Target: bacterial translation initiation factor IF-1.

Target sequence: MRIHQRAIVLQVLKGGTFRCHLRDNENHEVNAYPCGNMRRHRIVLCAGDEVTVELSPYDLERGRVIWRQSVE

Starting binder sequence: SNKRIPHRVIRVLREREGVGPGQDPNAAAPPSLSTFAKVIRILREELAASTDRRERNYIRWLIRLFTRLKGELAARIAAQ

Folding the sequences together gives this model.
Amino acid sequence: MRIHQRAIVLQVLKGGTFRCHLRDNENHEVNAYPCGNMRRHRIVLCAGDEVTVELSPYDLERGRVIWRQSVE
Amino acid sequence: SNKRIPHRVIRVLREREGVGPGQDPNAAAPPSLSTFAKVIRILREELAASTDRRERNYIRWLIRLFTRLKGELAARIAAQ
């Protein structure tokens, strides 16, 4: 069971992870790492970007970024 | 944000994940219906004890989330 949630990148962290909050609830923060496909395609994430994160029901505060929402 | 998942919930989820030291947590089966029920019961206890408005709203959001996940699992079991 995987949870998909829309999130906003708050900060790019050292080590290639991202501090995010959920779009549904700005009070719920997630530390997320990019999925392999995003790393392979060299997708750059910046503060303010909207993403989709994949979470485990066993640990809702860590996740994997699987998609970046296009703004154009 | 300063809102955090209550420690009692984290403990229940870790005890029941079934992942020992050195195991891949991504291979774990989903929580059981009884595990979701226990998490929701704990969150209701935390809500009843909370007097902070933002904390109460966050706990309510957690209850809604886990209730939805439990319903999704129940529907999946019923379809087998």
């Amino acid at each position: 069971m995987r949870i998909h949630q829309r999130a906003i990148v708050l900060q790019v962290l050292k080590g290639g992870t991202f501090r995010c909050h959920l779009r549904d609830n700005e009070n719920h923060e997630v530390n997320a790492y990019p999925c392999g496909n995003m790393r392979r395609h060299r997708i750059v994430l910046c503060a303010g970007d909207e993403v989709t994160v994949e979470l485990s029901p066993y640990d809702l505060e860590r996740g994997r970024v699987i998609w970046r929402q296009s703004v154009e | 944000s300063n809102k955090r998942i209550p420690h009692r919930v984290i403990r229940v989820l870790r005890e029941r994940e079934g992942v020992g030291p050195g195991q891949d947590p991504n291979a774990a089966a989903p929580p059981s219906l009884s595990t979701f029920a226990k998490v929701i019961r704990i969150l209701r206890e935390e809500l009843a004890a909370s007097t902070d408005r933002r904390e109460r709203n966050y706990i309510r959001w957690l209850i809604r989330l886990f209730t939805r996940l439990k319903g999704e699992l129940a529907a999946r079991i019923a379809a087998q």

Every structure and binding effect described here is a computational prediction, not a measurement.

## Variant 1: positions 36 and 62

What does Phe36Val + Leu62Tyr do to the starting binder?

Prediction: The pair is computed to be unfavorable, so the starting binder remains the template, the design on which variants are built. In helix 3, Tyr62 gains a hydrogen bond to target His28 and touches target Leu60. However, position 36 in helix 2 lets go of target Met1, and the binder's N-terminus loses contacts. The losses may outweigh the gains.

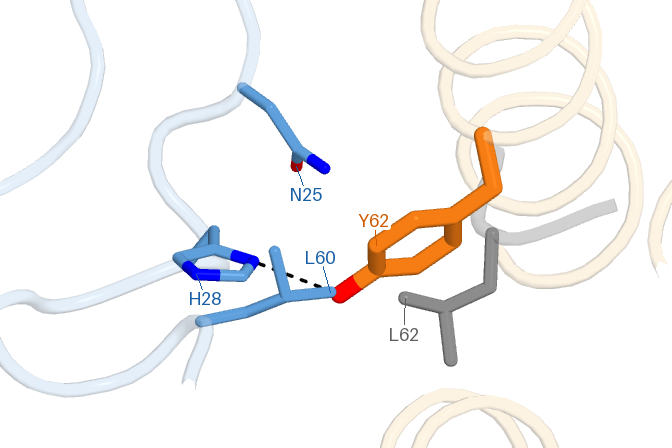
Leu62Tyr near target Asn25, His28 and Leu60, with the old side chain gray, the new one orange and target residues blue. Throughout, dashed lines are the polar contacts of just the one model drawn; the text counts only contacts that most of the models share.

## Variant 2: positions 29 and 38

How does Ala29Pro + Lys38Glu compare with the template?

Prediction: Predicted affinity decreases. Loop residue 29 keeps its backbone hydrogen bond to target Tyr58, and position 38 in helix 2 makes no lasting target contact in either form. Apart from some reshuffling at the binder's N-terminus, the contacts offer little explanation.

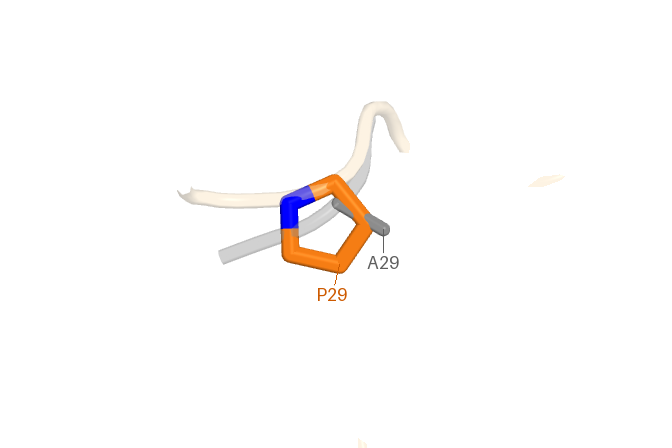
Ala29Pro in the binder's loop.

## Variant 3: positions 66 and 73

What follows from Phe66Tyr + Leu73Gln, both in helix 3?

Prediction: This variant is expected to be a stronger binder and becomes the template. Tyr66 still rests against target Leu60 and adds a hydrogen bond to the backbone of target Pro57, while residue 73 only grazes target Met1 before and after. Adding a hydroxyl while keeping the ring is a plausible benefit, though neither substitution is tested alone.

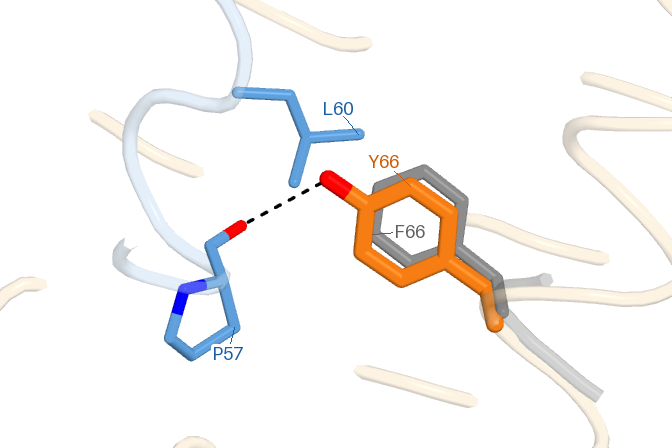
Phe66Tyr beside target Pro57 and Leu60.

## Variant 4: positions 28 and 58

How does the binder respond to Ala28Thr + Tyr58Leu?

Prediction: These substitutions are expected to reduce affinity. The binder's Tyr58, in helix 3, lies against target Asn27 and His28 and hydrogen-bonds to the latter. Leucine, shorter and without a polar group, merely brushes target Asn25. Loop residue 28 also gives up its contact with the target's own Tyr58, so either change could be responsible.

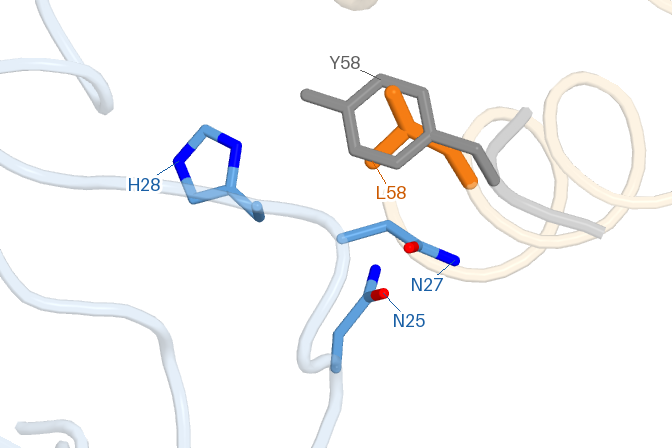
Binder Tyr58Leu with target Asn25, Asn27 and His28.

## Variant 5: positions 22 and 66

What is the effect of Gly22Asp + Tyr66Phe?

Prediction: Predicted affinity is about the same, and the template is kept. Loop residue 22 has no stable target contact either way. Phe66 retains target Leu60 but loses the bond to target Pro57, while binder Arg14, Val19 and Pro25 gain contacts. Either that bond matters little or the gains compensate.

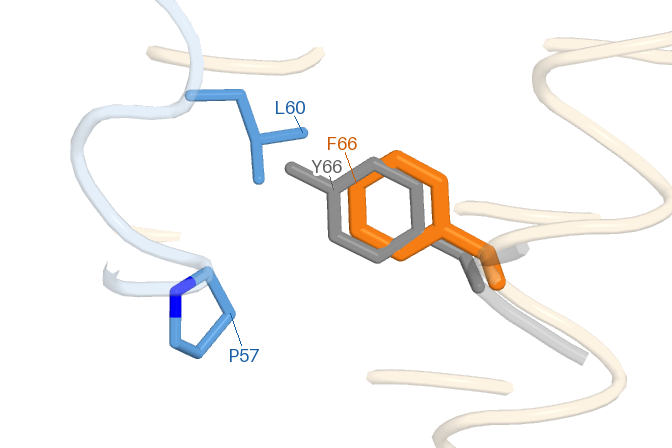
Tyr66Phe next to target Pro57 and Leu60.

## Variant 6: positions 13 and 69

How does Leu13Ile + Leu69Trp fare?

Prediction: It is inferior by the score. In helix 3, Leu69 touches target Met1 and Ile3, and tryptophan extends this to Leu55, Ser56, Pro57 and Leu60. Ile13 in helix 1 adds target Pro57. Yet binder Ile5 loses target Leu60 and Glu61, and binder Phe36 loses target Met1, suggesting that the bulky ring wins its contacts at the expense of other residues.

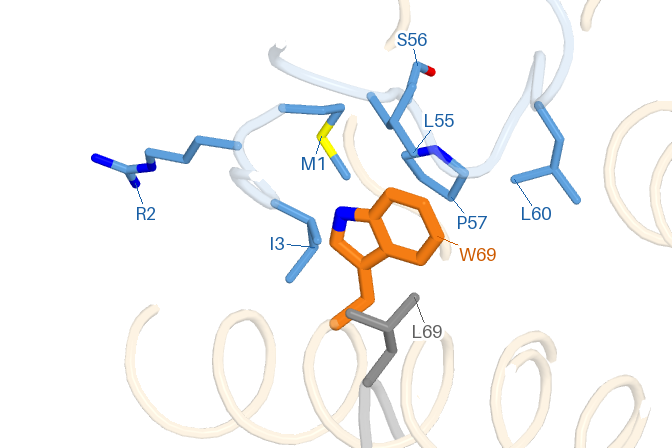
Leu69Trp among target Met1, Ile3, Leu55, Ser56, Pro57 and Leu60.

## Variant 7: positions 36 and 68

What happens with Phe36Trp + Arg68Pro?

Prediction: The variant is expected to be a much weaker binder. It sits differently on the target, with residue 36 moving from target Met1 to Pro57 and residue 68 losing a faint contact with target Gln5. Proline lacks the backbone NH that a helix needs and may distort helix 3, although the larger tryptophan could also drive the shift.

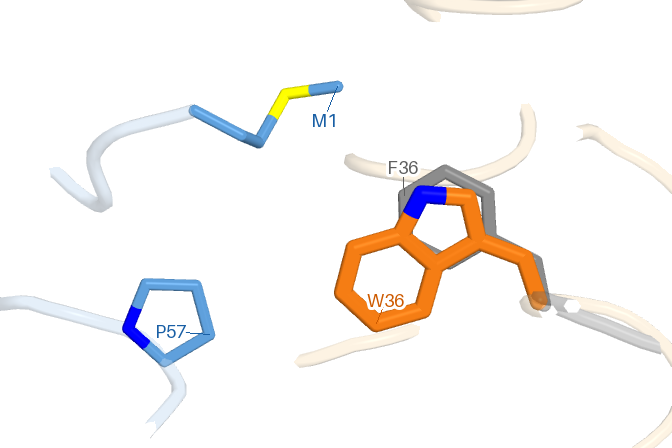
Phe36Trp with target Met1 and Pro57, the old binder superimposed on the new pose.

## Variant 8: positions 29 and 66

Where does Ala29Pro + Tyr66Phe stand against the template?

Prediction: The combination is computed to be unfavorable. Pro29 preserves the backbone bond to target Tyr58, whereas Phe66 cannot bond to target Pro57. Since Tyr66Phe is tolerated in variant 5 and both Ala29Pro variants fall behind, proline is the likelier cause, perhaps because it constrains the loop.

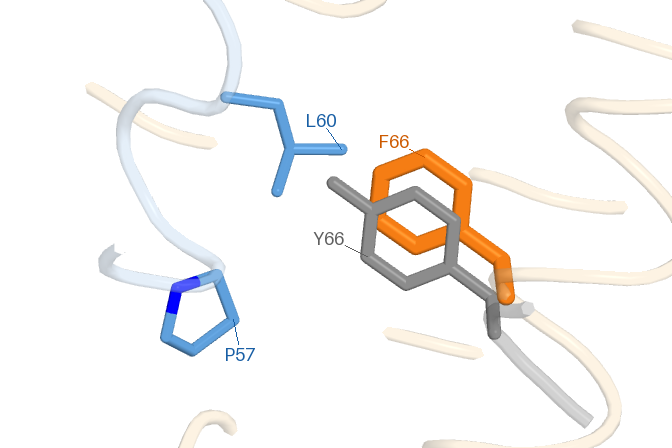
Tyr66Phe alongside target Pro57 and Leu60.

## Variant 9: positions 13 and 17

What comes of Leu13Trp + Glu17Arg in helix 1?

Prediction: Predicted affinity decreases. Both positions still lean on target Tyr58, and Trp13 also reaches target Pro57, but binder Tyr66 loses its hydrogen bond to that proline. The large indole may crowd this corner, though the charge reversal at 17 could also contribute.

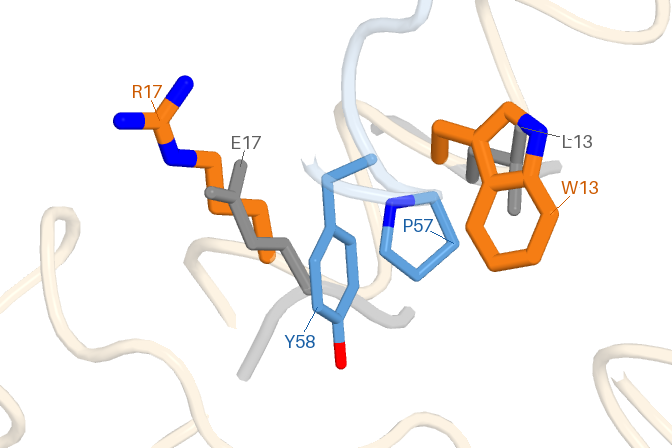
Leu13Trp + Glu17Arg by target Pro57 and Tyr58.

## Variant 10: positions 30 and 61

How does Pro30Trp + Trp61His affect the design?

Prediction: It is expected to reduce affinity. Trp61 in helix 3 covers target Leu22, Asn25 and His28; histidine hydrogen-bonds to the latter two but no longer reaches Leu22. Trp30 in the loop adds target Pro57, the binder shifts, and its Tyr58 loses the bond to target His28. The new polar contacts may be a poor trade for a broad nonpolar surface.

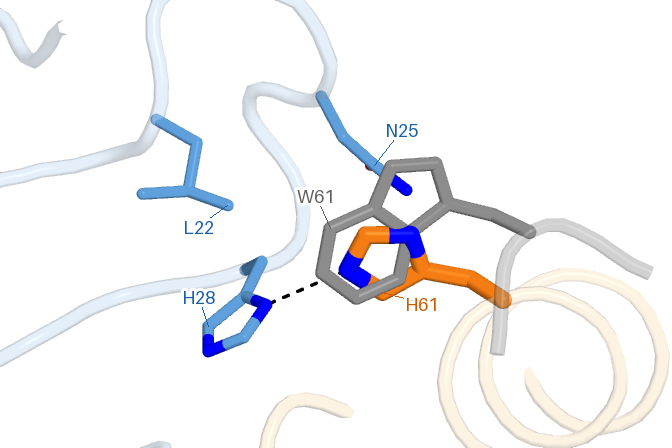
Trp61His facing target Leu22, Asn25 and His28.

## Variant 11: positions 4 and 76

What does Arg4Val + Arg76Val do?

Prediction: The pair is computed to be roughly neutral and is not carried forward. Residue 4 in helix 1 only skims target Glu61 in either form, and residue 76 in helix 3 loses a marginal contact with target Met1. Both arginines appear peripheral to the interface.

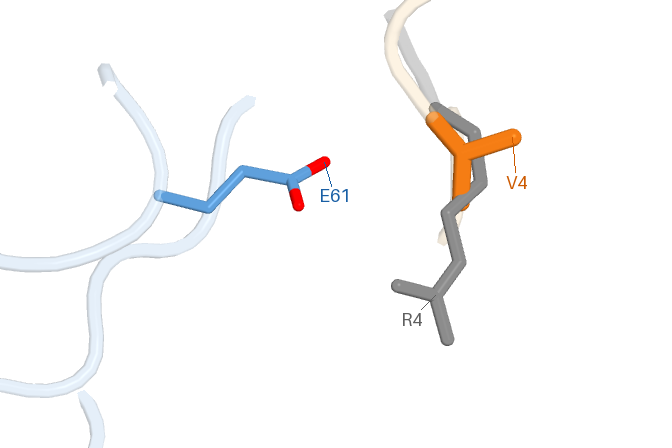
Arg4Val near target Glu61.

## Variant 12: positions 6 and 55

How does Pro6Leu + Glu55Met compare?

Prediction: It is expected to enhance affinity, and this variant becomes the template. Pro6 in helix 1 has no lasting target contact, whereas Leu6 settles against target Leu60 and Glu61, taking over from binder Ile5. Binder His7 now bonds to target Glu61, and binder Ile10 and Arg14 engage target Tyr58. Leucine may seat the helix better while supplying nonpolar surface. Residue 55 in helix 3 stays off the target, but an indirect contribution is possible.

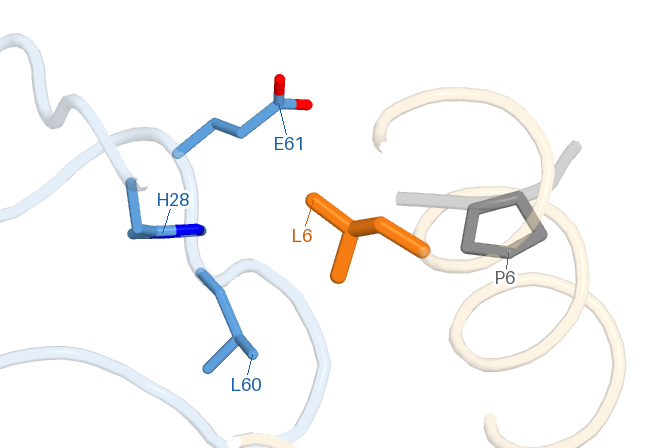
Pro6Leu with target His28, Leu60 and Glu61.

## Variant 13: positions 17 and 28

What is the result of Glu17Val + Ala28Leu?

Prediction: The variant is inferior by the score. Both positions still touch target Tyr58, but binder Val19 no longer does. A larger residue at 28 may disturb the fit around that ring, or valine, a poor helix former, may unsettle helix 1.

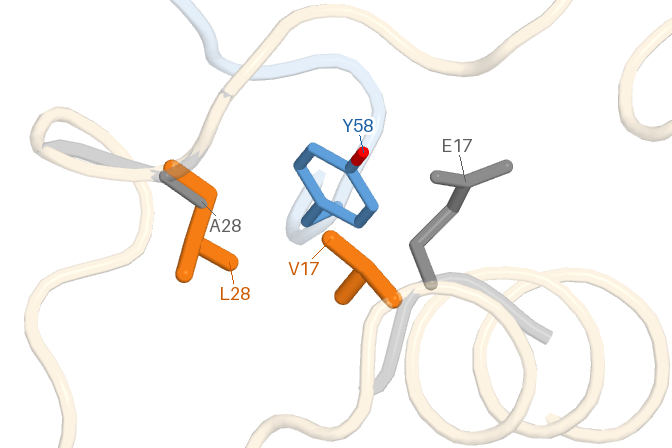
Glu17Val + Ala28Leu around target Tyr58.

## Variant 14: positions 19 and 36

How does the template take Val19Leu + Phe36Leu?

Prediction: Predicted affinity is essentially unchanged, so the template stays. Leu19 in the loop meets target Tyr58 as valine does. Leu36 gives up phenylalanine's contact with target Met1, which suggests that this contact is dispensable here.

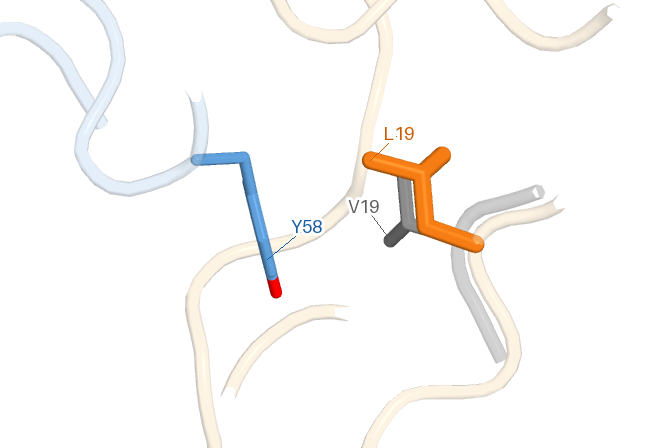
Val19Leu beside target Tyr58.

## Variant 15: positions 62 and 69

What follows from Leu62Lys + Leu69Ser in helix 3?

Prediction: The pair is computed to be strongly unfavorable. Small, polar Ser69 scarcely reaches target Met1 and Ile3, which leucine covers, and Lys62 loses a light contact with target Leu60. Uncovering the nonpolar patch is a likely cost, and a charge at 62 may also disturb the binder's own packing.

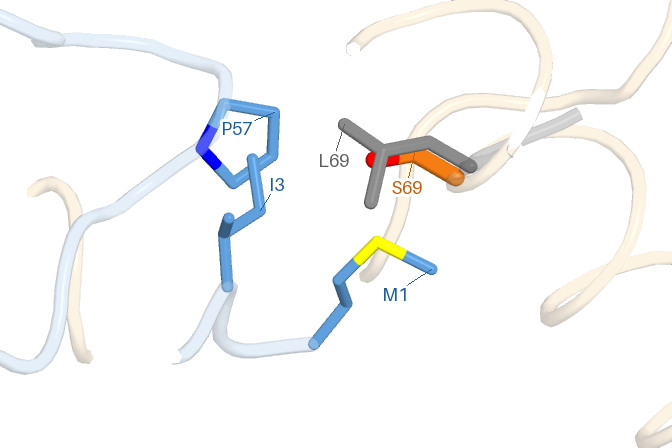
Leu69Ser opposite target Met1, Ile3 and Pro57.

## Variant 16: positions 14 and 28

What happens with Arg14Ile + Ala28Met?

Prediction: Predicted affinity decreases sharply. Arg14 in helix 1 lies along target Tyr58 and hydrogen-bonds to its backbone. Isoleucine does neither, and binder Ile10 loses that tyrosine too, while Met28 stays in contact with it. Losing arginine's reach and donor groups is the most evident explanation, though extra bulk at 28 may share the blame.

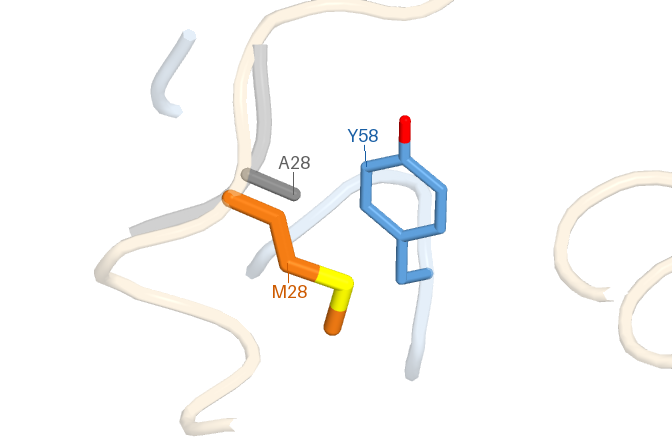
Ala28Met next to target Tyr58.

## Variant 17: positions 19 and 58

How does the binder fare with Val19Leu + Tyr58Trp?

Prediction: It is expected to be a weaker binder. Trp58 keeps both the packing and a hydrogen bond with target His28. Leu19 still touches target Tyr58, although binder Arg14 stops resting against it. Val19Leu is tolerated in variant 14, which points toward the tryptophan, but the local contacts do not show why.

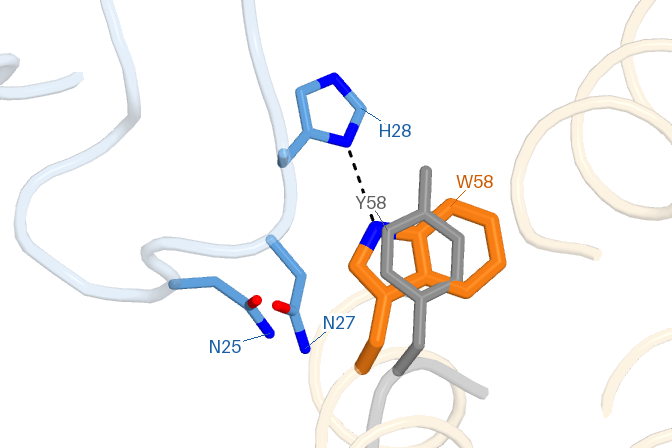
Binder Tyr58Trp near target Asn25, Asn27 and His28.

## What the predictions favor

The best design is variant 12, which carries Pro6Leu + Glu55Met + Phe66Tyr + Leu73Gln. It is far superior to the starting binder by the score, and its interface is predicted with confidence.

Final sequence: SNKRILHRVIRVLREREGVGPGQDPNAAAPPSLSTFAKVIRILREELAASTDRRMRNYIRWLIRLYTRLKGEQAARIAAQ

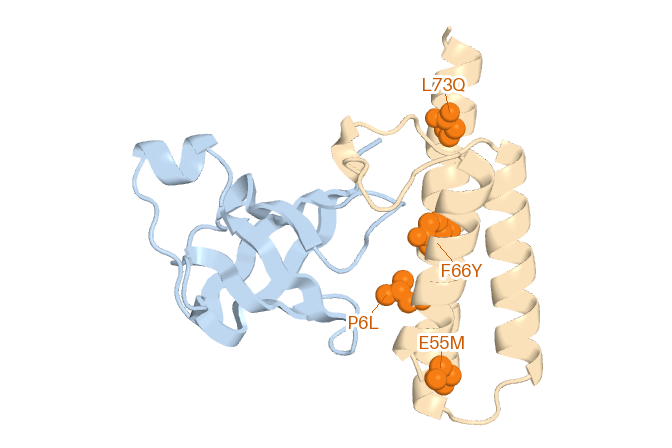
The final complex, with the target pale blue, the binder pale orange and side chains that differ from the start as orange spheres.

The predictions favor a binder that surrounds target Tyr58, using Ile10, Leu13, Arg14 and Glu17 from helix 1 and Val19, Ala28, Ala29 and Pro31 from the loop. Position 14 appears to need a long hydrogen-bond donor, and position 28 a small side chain, since every variant that enlarges it falls behind.

On the target's nonpolar surfaces, they favor medium-sized hydrophobic residues: binder Leu6 and Leu65 against target Leu60, and binder Leu69 against target Met1 and Ile3. Aromatic residues in helix 3 complete the interface, with Trp61 across target Leu22, Asn25 and His28, and tyrosines at 58 and 66 that both pack and hydrogen-bond, to target His28 and the Pro57 backbone respectively. Binder positions 4, 22 and 76 appear more forgiving.

Because the substitutions come in pairs, the cautions are inferences. The predictions argue against proline at 29 or within helix 3, a small polar or very bulky residue at 69, and replacing binder Arg14, Tyr58, Trp61 or Leu62. They also discourage adding bulk just to touch more of the target: every variant that introduces a tryptophan has lower predicted affinity than its template.